# Refining a Minibinder for a Putative GAF Sensor Protein

The target is a putative GAF sensor protein from Acidobacteriota, and the binder is an 83-residue minibinder. Both the structures and the outcomes described here are computed predictions, not laboratory measurements.

Target sequence: MLAASRIDEVRQAVAELAQAAPTARDLMQQMVKALHERMLKYNWVGFYLLEPGADPPVLVLGAFEGAMTPHTRIPLNQGICGAAASSGRTVVVDDVSKDPRYLACSLETKSEIVVPVFVQGKVVGELDIDSHFSSAFTLEHQELVQYCAMLVGTKLEASGR

Starting design: NPRDRLTPAEKEELARKIRELPPDDVEALARYYRDLRRERGLPPSPAPGEGALEELLRAVPRIEEGGMAGFGRYALDMVRRLR

Predicted starting complex, target first:
Amino acid sequence: MLAASRIDEVRQAVAELAQAAPTARDLMQQMVKALHERMLKYNWVGFYLLEPGADPPVLVLGAFEGAMTPHTRIPLNQGICGAAASSGRTVVVDDVSKDPRYLACSLETKSEIVVPVFVQGKVVGELDIDSHFSSAFTLEHQELVQYCAMLVGTKLEASGR
Amino acid sequence: NPRDRLTPAEKEELARKIRELPPDDVEALARYYRDLRRERGLPPSPAPGEGALEELLRAVPRIEEGGMAGFGRYALDMVRRLR
């Protein structure tokens, strides 16, 4: 009887994208577009992937939607992205102006979430979302973004790459 | 900046798209609007106690006035993005 929430609708949409996409690369490209186009608060959406064989480790910008960023390569010791990759935990920042880890790339960003992508228990990358709204990533949003990261991890496992 | 101003047709579009937003998005945009007013040292919205939707729709006709330059273009660009 109750209408589906926007979160529920987006969750269903990304599940369908994961089923249909032929590769993880295609899934990531379609997912950043869907998240950016469907969620008012998701003003920049991107995947960073660990570069295979890099020493020291570095996160490299892959698929994204939103404004261009100067942070196309992020060492694991820098930023909110580095913290998430190093810890293997979701990092949520309700106000980036109060977080010393934040790498300033947009004056409009007020909050951020970074969710690791796992393959066989190892971090291989992360889903990074910036918002122009403070405290945008409530528990409901965190769960959606974590679900999205899990779908990408599952797709990567299935491809063996 | 003159490119930041909305045409009458653009204001009509903005109002229509705001009415189509889910309640959570209306609340978020209204909070963004109120926060921006506070950051710019402007007085609170003129009708305290009204809902988020009514507050935003009341603002649209004069959206560039009162020190709010740029908010109209920003809001329109954001709602145009949504599918």

The starting design lays two helices against the target. On helix 2, the binder's D25 forms a salt bridge with the target's R6 and touches its L40, while A28 rests against F133. Further along, Y32 packs on the target's H132 and F133, and E39 pairs with K110. R31 is less comfortable, sitting near K41, which has the same charge.

Helix 4 supplies Y74, which hydrogen-bonds to and packs on the target's H132, and M78, which covers L40 and F133. R81 hydrogen-bonds to the target's backbone at H36, M39 and L40. In the loop that follows, L82 packs on R38 and L40, and R83 makes a backbone-to-backbone hydrogen bond with E37. P22, just before helix 2, leans on R6.

Each trial below changes the parent sequence, meaning the best design so far. A favorable result replaces the parent; any other result leaves it in place.

## Trial 1: L36S

The replacement L36S is computed to be neutral, so the parent sequence is unchanged. Position 36 lies on the binder's helix 2, and neither the leucine nor the serine makes a steady contact with the target. Swapping a greasy side chain for a small polar one probably matters little here because the interface does not depend on it.

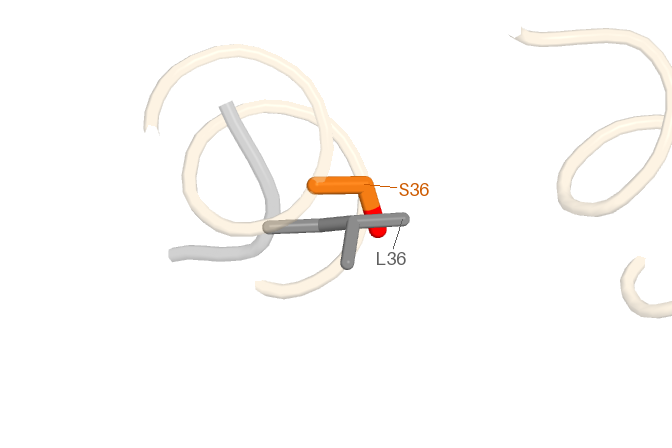
L36S on the binder's helix 2, with the old side chain in gray and the new one in orange; target residues would be blue, but none is close enough to be drawn. Each close-up shows one of several predicted models, with close polar atoms joined by dashes; only those that persist from model to model count as bonds in the text.

## Trial 2: D35E/G70K/V79L

Together, D35E, G70K and V79L are computed to be unfavorable, and the parent sequence stays. None of the three original residues steadily touches the target. E35, on helix 2, gains a salt bridge with the target's K110, plausibly because glutamate carries the same charge as aspartate on a longer side chain. On helix 4, K70 finds no partner and L79 only grazes L40. The new salt bridge does not explain the poorer result, and the trial cannot say which replacement is responsible.

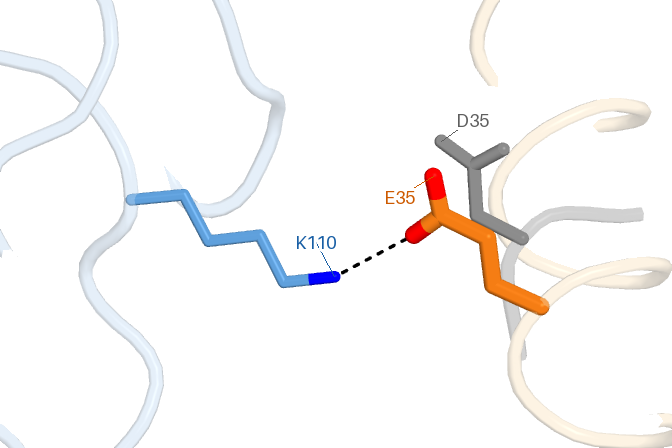
D35E on the binder's helix 2, beside the target's K110.

## Trial 3: E39Q/Y74F/L82F

The combination of E39Q, Y74F and L82F is computed to be strongly unfavorable, so the parent sequence carries on. In the parent, E39 pairs with the target's K110, Y74 bonds to and packs on H132, and L82 covers R38 and L40. With all three changed, the model no longer places the binder with confidence, so no new contacts can be read. One likely cost is at position 39, since glutamine has no negative charge to offer K110, but the three effects are not separated.

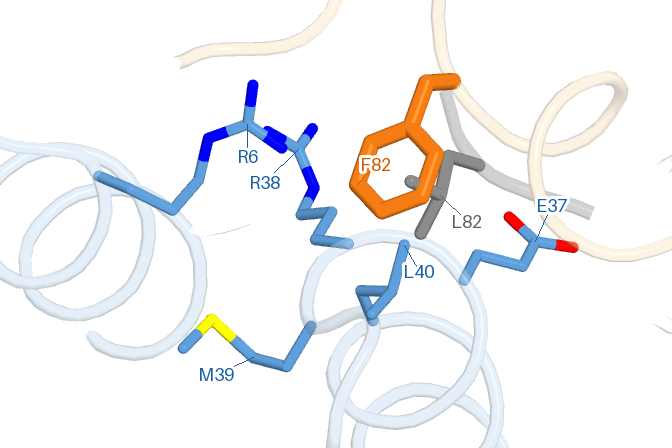
L82F in the binder's C-terminal loop, near the target's R6, E37, R38, M39 and L40.

## Trial 4: D25E/M78F/R81K

D25E, M78F and R81K are jointly computed to be strongly unfavorable; the parent sequence is kept. The parent's D25 pairs with the target's R6, M78 packs on L40 and F133, and R81 hydrogen-bonds to the backbone of H36, M39 and L40. The variant has no reliable predicted placement. Lysine keeps arginine's positive charge but can form fewer hydrogen bonds, which may weaken the hold on that backbone. The other two replacements could contribute just as well.

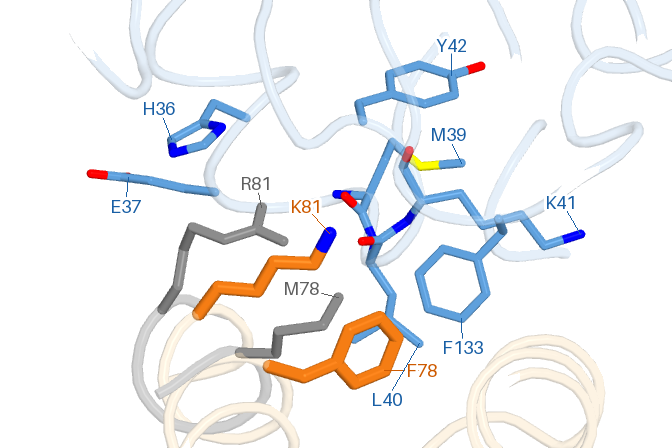
M78F and R81K, with the variant laid onto the earlier pose, near the target's H36, E37, M39, L40, K41, Y42 and F133.

## Trial 5: Y32L/E39D/R83S

For Y32L, E39D and R83S made together, the change is computed to be strongly unfavorable, and the parent sequence remains. Y32 normally lies against the target's H132 and F133, E39 reaches K110, and R83 sits over E37. None of these contacts can be confirmed in the variant, whose pose is uncertain. Leucine is greasy but not aromatic, so it may be a poorer match for the two aromatic target residues. How much the shorter aspartate or the serine adds to the loss is unknown.

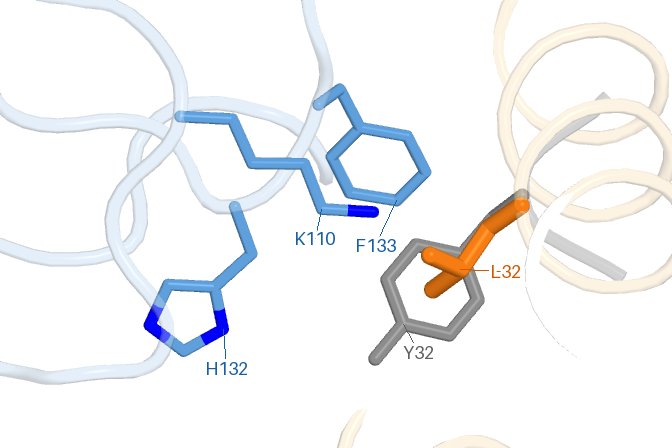
Y32L on the binder's helix 2, with the variant laid onto the earlier pose, near the target's K110, H132 and F133.

## Trial 6: Y74S/L82Q/R83Q

Y74S, L82Q and R83Q, tried as a set, are computed to be strongly unfavorable, leaving the parent sequence as it was. This set alters the end of helix 4 and the loop after it, where Y74 meets the target's H132, L82 packs on R38 and L40, and R83 lies on E37. The model loses confidence in how the variant docks. Glutamine is polar where leucine was greasy, so it is probably a weaker partner for L40, though no single replacement can be blamed.

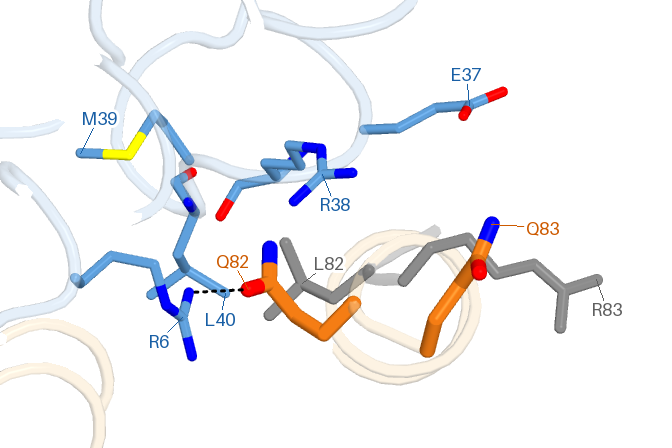
L82Q and R83Q in the binder's C-terminal loop, near the target's R6, E37, R38, M39 and L40.

## Trial 7: P22M/A28Q/R81L

The trio P22M, A28Q and R81L is computed to be strongly unfavorable, and the parent sequence holds. P22 touches the target's R6, A28 rests on F133, and R81 bonds to the backbone of H36, M39 and L40. The variant's position on the target cannot be predicted with confidence. Leucine's side chain cannot form hydrogen bonds, so losing R81 is a plausible part of the damage. The bulkier residues at 22 and 28 remain possible causes too.

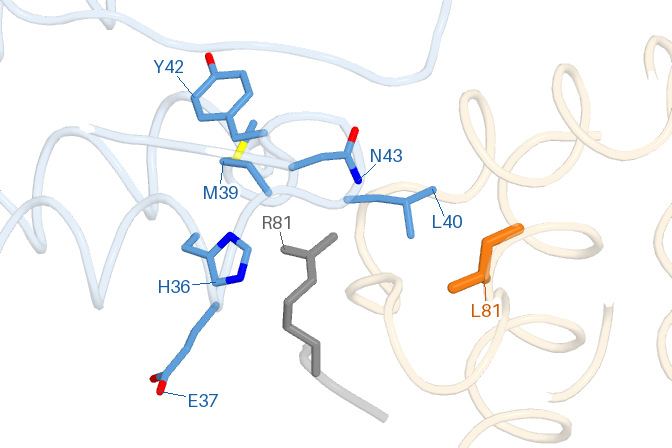
R81L on the binder's helix 4, with the variant laid onto the earlier pose, near the target's H36, E37, M39, L40, Y42 and N43.

## Trial 8: D25Y/E39A/R83A

Combining D25Y, E39A and R83A is computed to be strongly unfavorable, so the parent sequence is retained. D25 and E39 are the parent's two salt-bridging acids, facing the target's R6 and K110, while R83 packs on E37. The altered binder has no dependable modelled pose. Tyrosine and alanine carry no negative charge, so both basic target residues probably lose their partners. The share owed to R83A is not resolved.

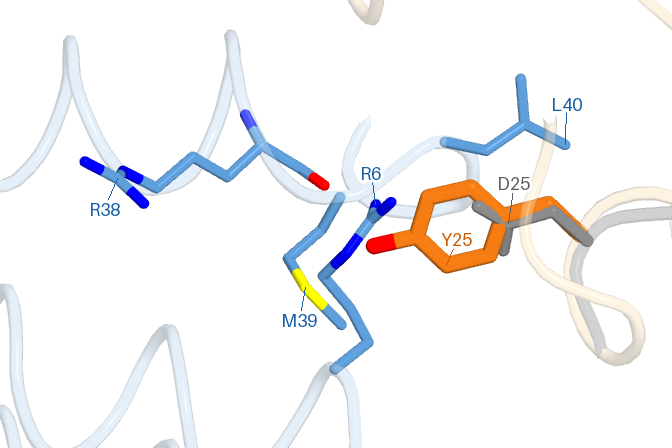
D25Y on the binder's helix 2, with the variant laid onto the earlier pose, near the target's R6, R38, M39 and L40.

## Trial 9: R40A

R40A, made alone, is computed to be strongly unfavorable, and the parent sequence does not change. R40 sits near the end of helix 2 and makes no steady contact with the target, yet the model cannot confidently place the binder without it. The interface contacts do not explain this. The arginine may matter within the binder itself, but the trial does not show how.

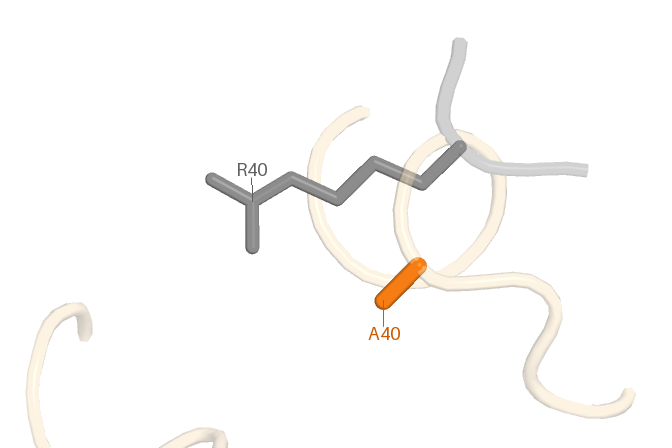
R40A on the binder's helix 2, with no target residue close enough to be drawn.

## Trial 10: Y74N

The single replacement Y74N is computed to be favorable, and it enters the parent sequence. Tyrosine had bonded to and packed on the target's H132; asparagine instead hydrogen-bonds to E108. Elsewhere, M78 now also packs on H132, and R81 adds hydrogen bonds to the side chain of H36 and the backbone of Y42. P22 loses its contact with R6, and L82 loses its contact with R38. A smaller polar residue probably suits this spot because it can bond to acidic E108 while leaving H132 to M78.

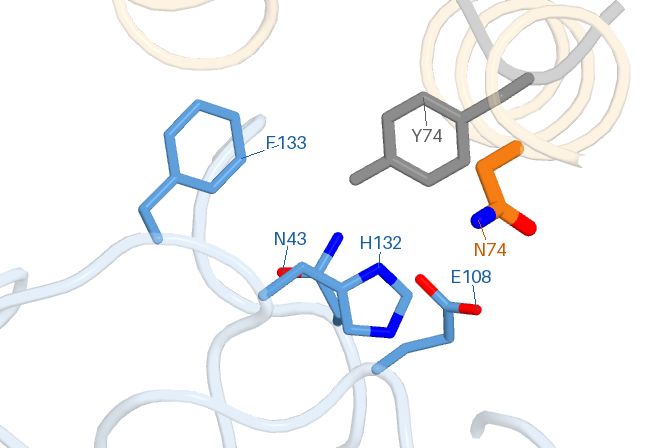
Y74N on the binder's helix 4, near the target's N43, E108, H132 and F133.

## Trial 11: A28V/R81V/R83K

A28V, R81V and R83K together are computed to be strongly unfavorable, so the parent sequence with N74 stays. In that parent, A28 lightly touches the target's L40, K41 and F133. R81 holds H36 and the nearby backbone, and R83 both pairs with E37 and bonds to its backbone. The variant is modelled in a different pose, where V28 packs on F118 and neither V81 nor K83 has a steady contact. Valine cannot replace arginine's hydrogen bonds, which may help explain why the original docking is lost.

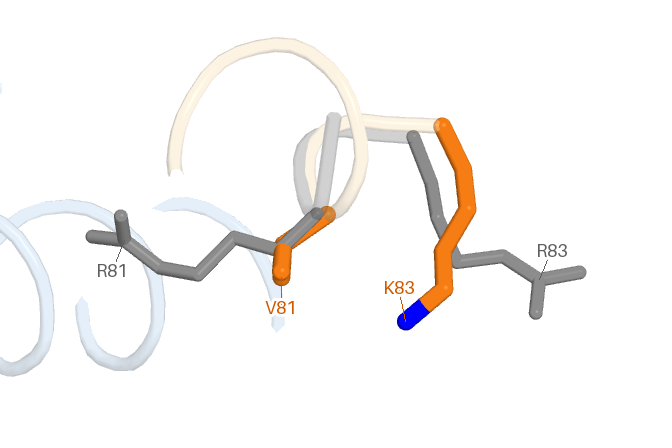
R81V and R83K, with the old binder laid onto the new pose and no target residue close enough to be drawn.

## Trial 12: D35E/G66D/G70K

D35E, G66D and G70K are computed to be favorable as a group, and all three join N74 in the parent sequence. E35 forms a salt bridge with the target's K110 and a hydrogen bond to S134. K70, on helix 4, pairs with E108, while D66, on helix 3, touches nothing on the target. Opposite charges meeting at both 35 and 70 are a reasonable explanation. D35E and G70K also appeared in the unfavorable Trial 2, but with V79L, without G66D and with Y74, so their value seems to depend on context.

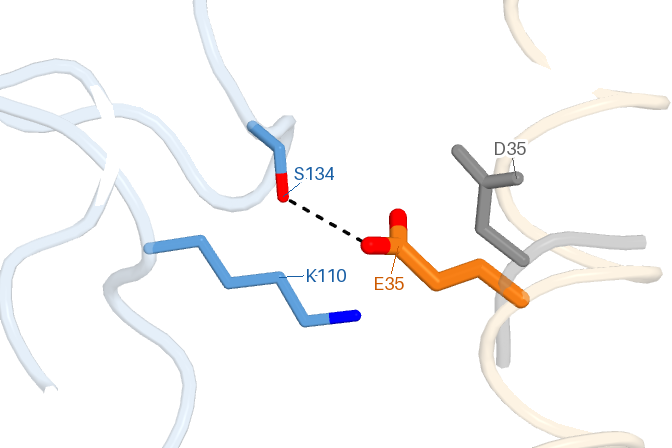
D35E on the binder's helix 2, beside the target's K110 and S134.

## Trial 13: D25Y/A28R/L36Y

The set D25Y, A28R and L36Y is computed to be strongly unfavorable, and the parent sequence is left alone. All three positions lie on helix 2: D25 pairs with the target's R6, A28 lightly touches L40, K41 and F133, and L36 brushes K110. No trustworthy pose emerges for the variant. Arginine at 28 would bring a positive charge toward K41, a likely source of repulsion, but D25Y also removes a salt bridge and the effects are mixed.

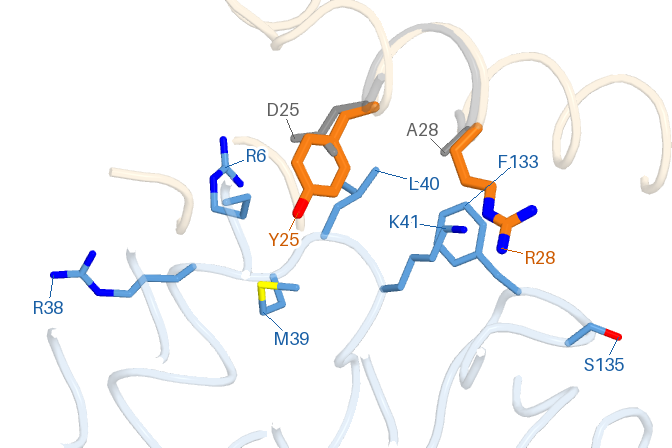
D25Y and A28R, with the variant laid onto the earlier pose, near the target's R6, R38, M39, L40, K41, F133 and S135.

## Trial 14: T7S/L36R/P61A

T7S, L36R and P61A are computed to be favorable in combination, and all three are carried forward in the parent sequence. S7, in a loop, and A61, on helix 3, do not touch the target, just like the residues they replace. R36 sits near the target's K110, a pairing of like charges. E35 also loses its salt bridge with K110, and K70 no longer packs on E108. The contacts therefore do not explain the gain, and it cannot be assigned to any one replacement.

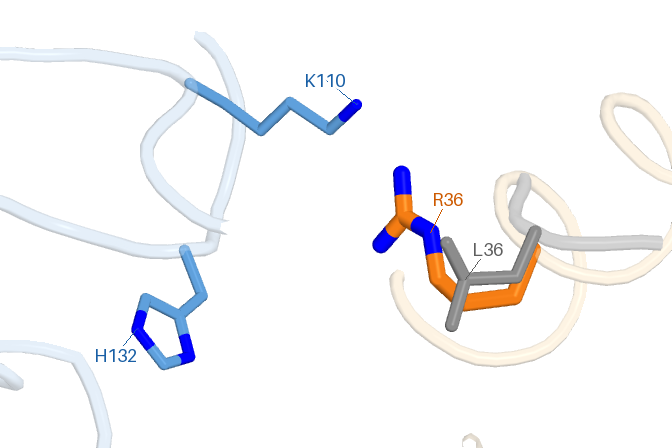
L36R on the binder's helix 2, near the target's K110 and H132.

## Trial 15: N74R

N74R, on its own, is computed to be strongly unfavorable, so the parent sequence keeps asparagine. N74 hydrogen-bonds to the target's E108; R74 packs on the same residue and forms a salt bridge with it. That apparently stronger pairing does not explain the poor result. Arginine's greater size may be a cost at this position, but the contacts do not show one.

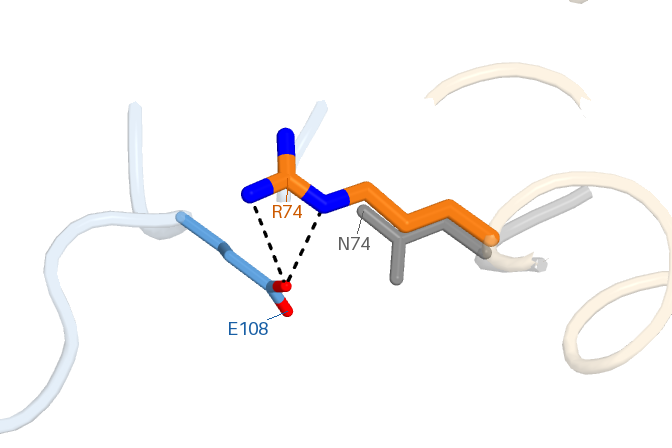
N74R on the binder's helix 4, beside the target's E108.

## The best design

The best design is the parent sequence after Trial 14, carrying T7S, D35E, L36R, P61A, G66D, G70K and Y74N. Compared with the starting design, it is computed to be strongly favorable, with a confident predicted interface.

Best design: NPRDRLSPAEKEELARKIRELPPDDVEALARYYRERRRERGLPPSPAPGEGALEELLRAVARIEEDGMAKFGRNALDMVRRLR

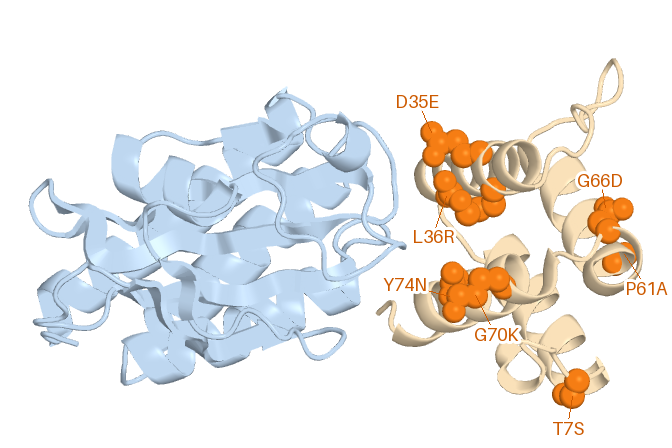
The whole complex, with the target in pale blue, the binder in pale orange and the side chains that differ from the start shown as orange spheres.

## What this target wants from a binder

The predictions favor a binder that keeps acids at 25 and 39 on helix 2, facing the target's basic R6 and K110. Every replacement tried at these positions fares badly, even the charge-preserving D25E and E39D, although always alongside other changes. Y32 should stay aromatic against H132 and F133, and A28 should stay small. Both suggestions carry the same doubt.

On helix 4, the clearest lesson is at 74: asparagine, hydrogen-bonding to E108, is favored over both tyrosine and arginine in single replacements. M78 is best kept as a flexible, greasy contact for L40, H132 and F133. R81 deserves particular care, because lysine, leucine and valine all appear in strongly unfavorable sets. In the loop, the predictions favor leucine at 82 over L40 and arginine at 83 beside E37, again from grouped evidence.

Contacts are not the whole story. R40 touches nothing on the target, yet its loss alone is strongly unfavorable. Position 36 tolerates serine, and arginine there belongs to a favorable set despite lying near K110. E35 and K70 help only in some combinations. The predictions therefore favor preserving the main contacts, avoiding added positive charge near K41, and not assuming that a new salt bridge will improve binding.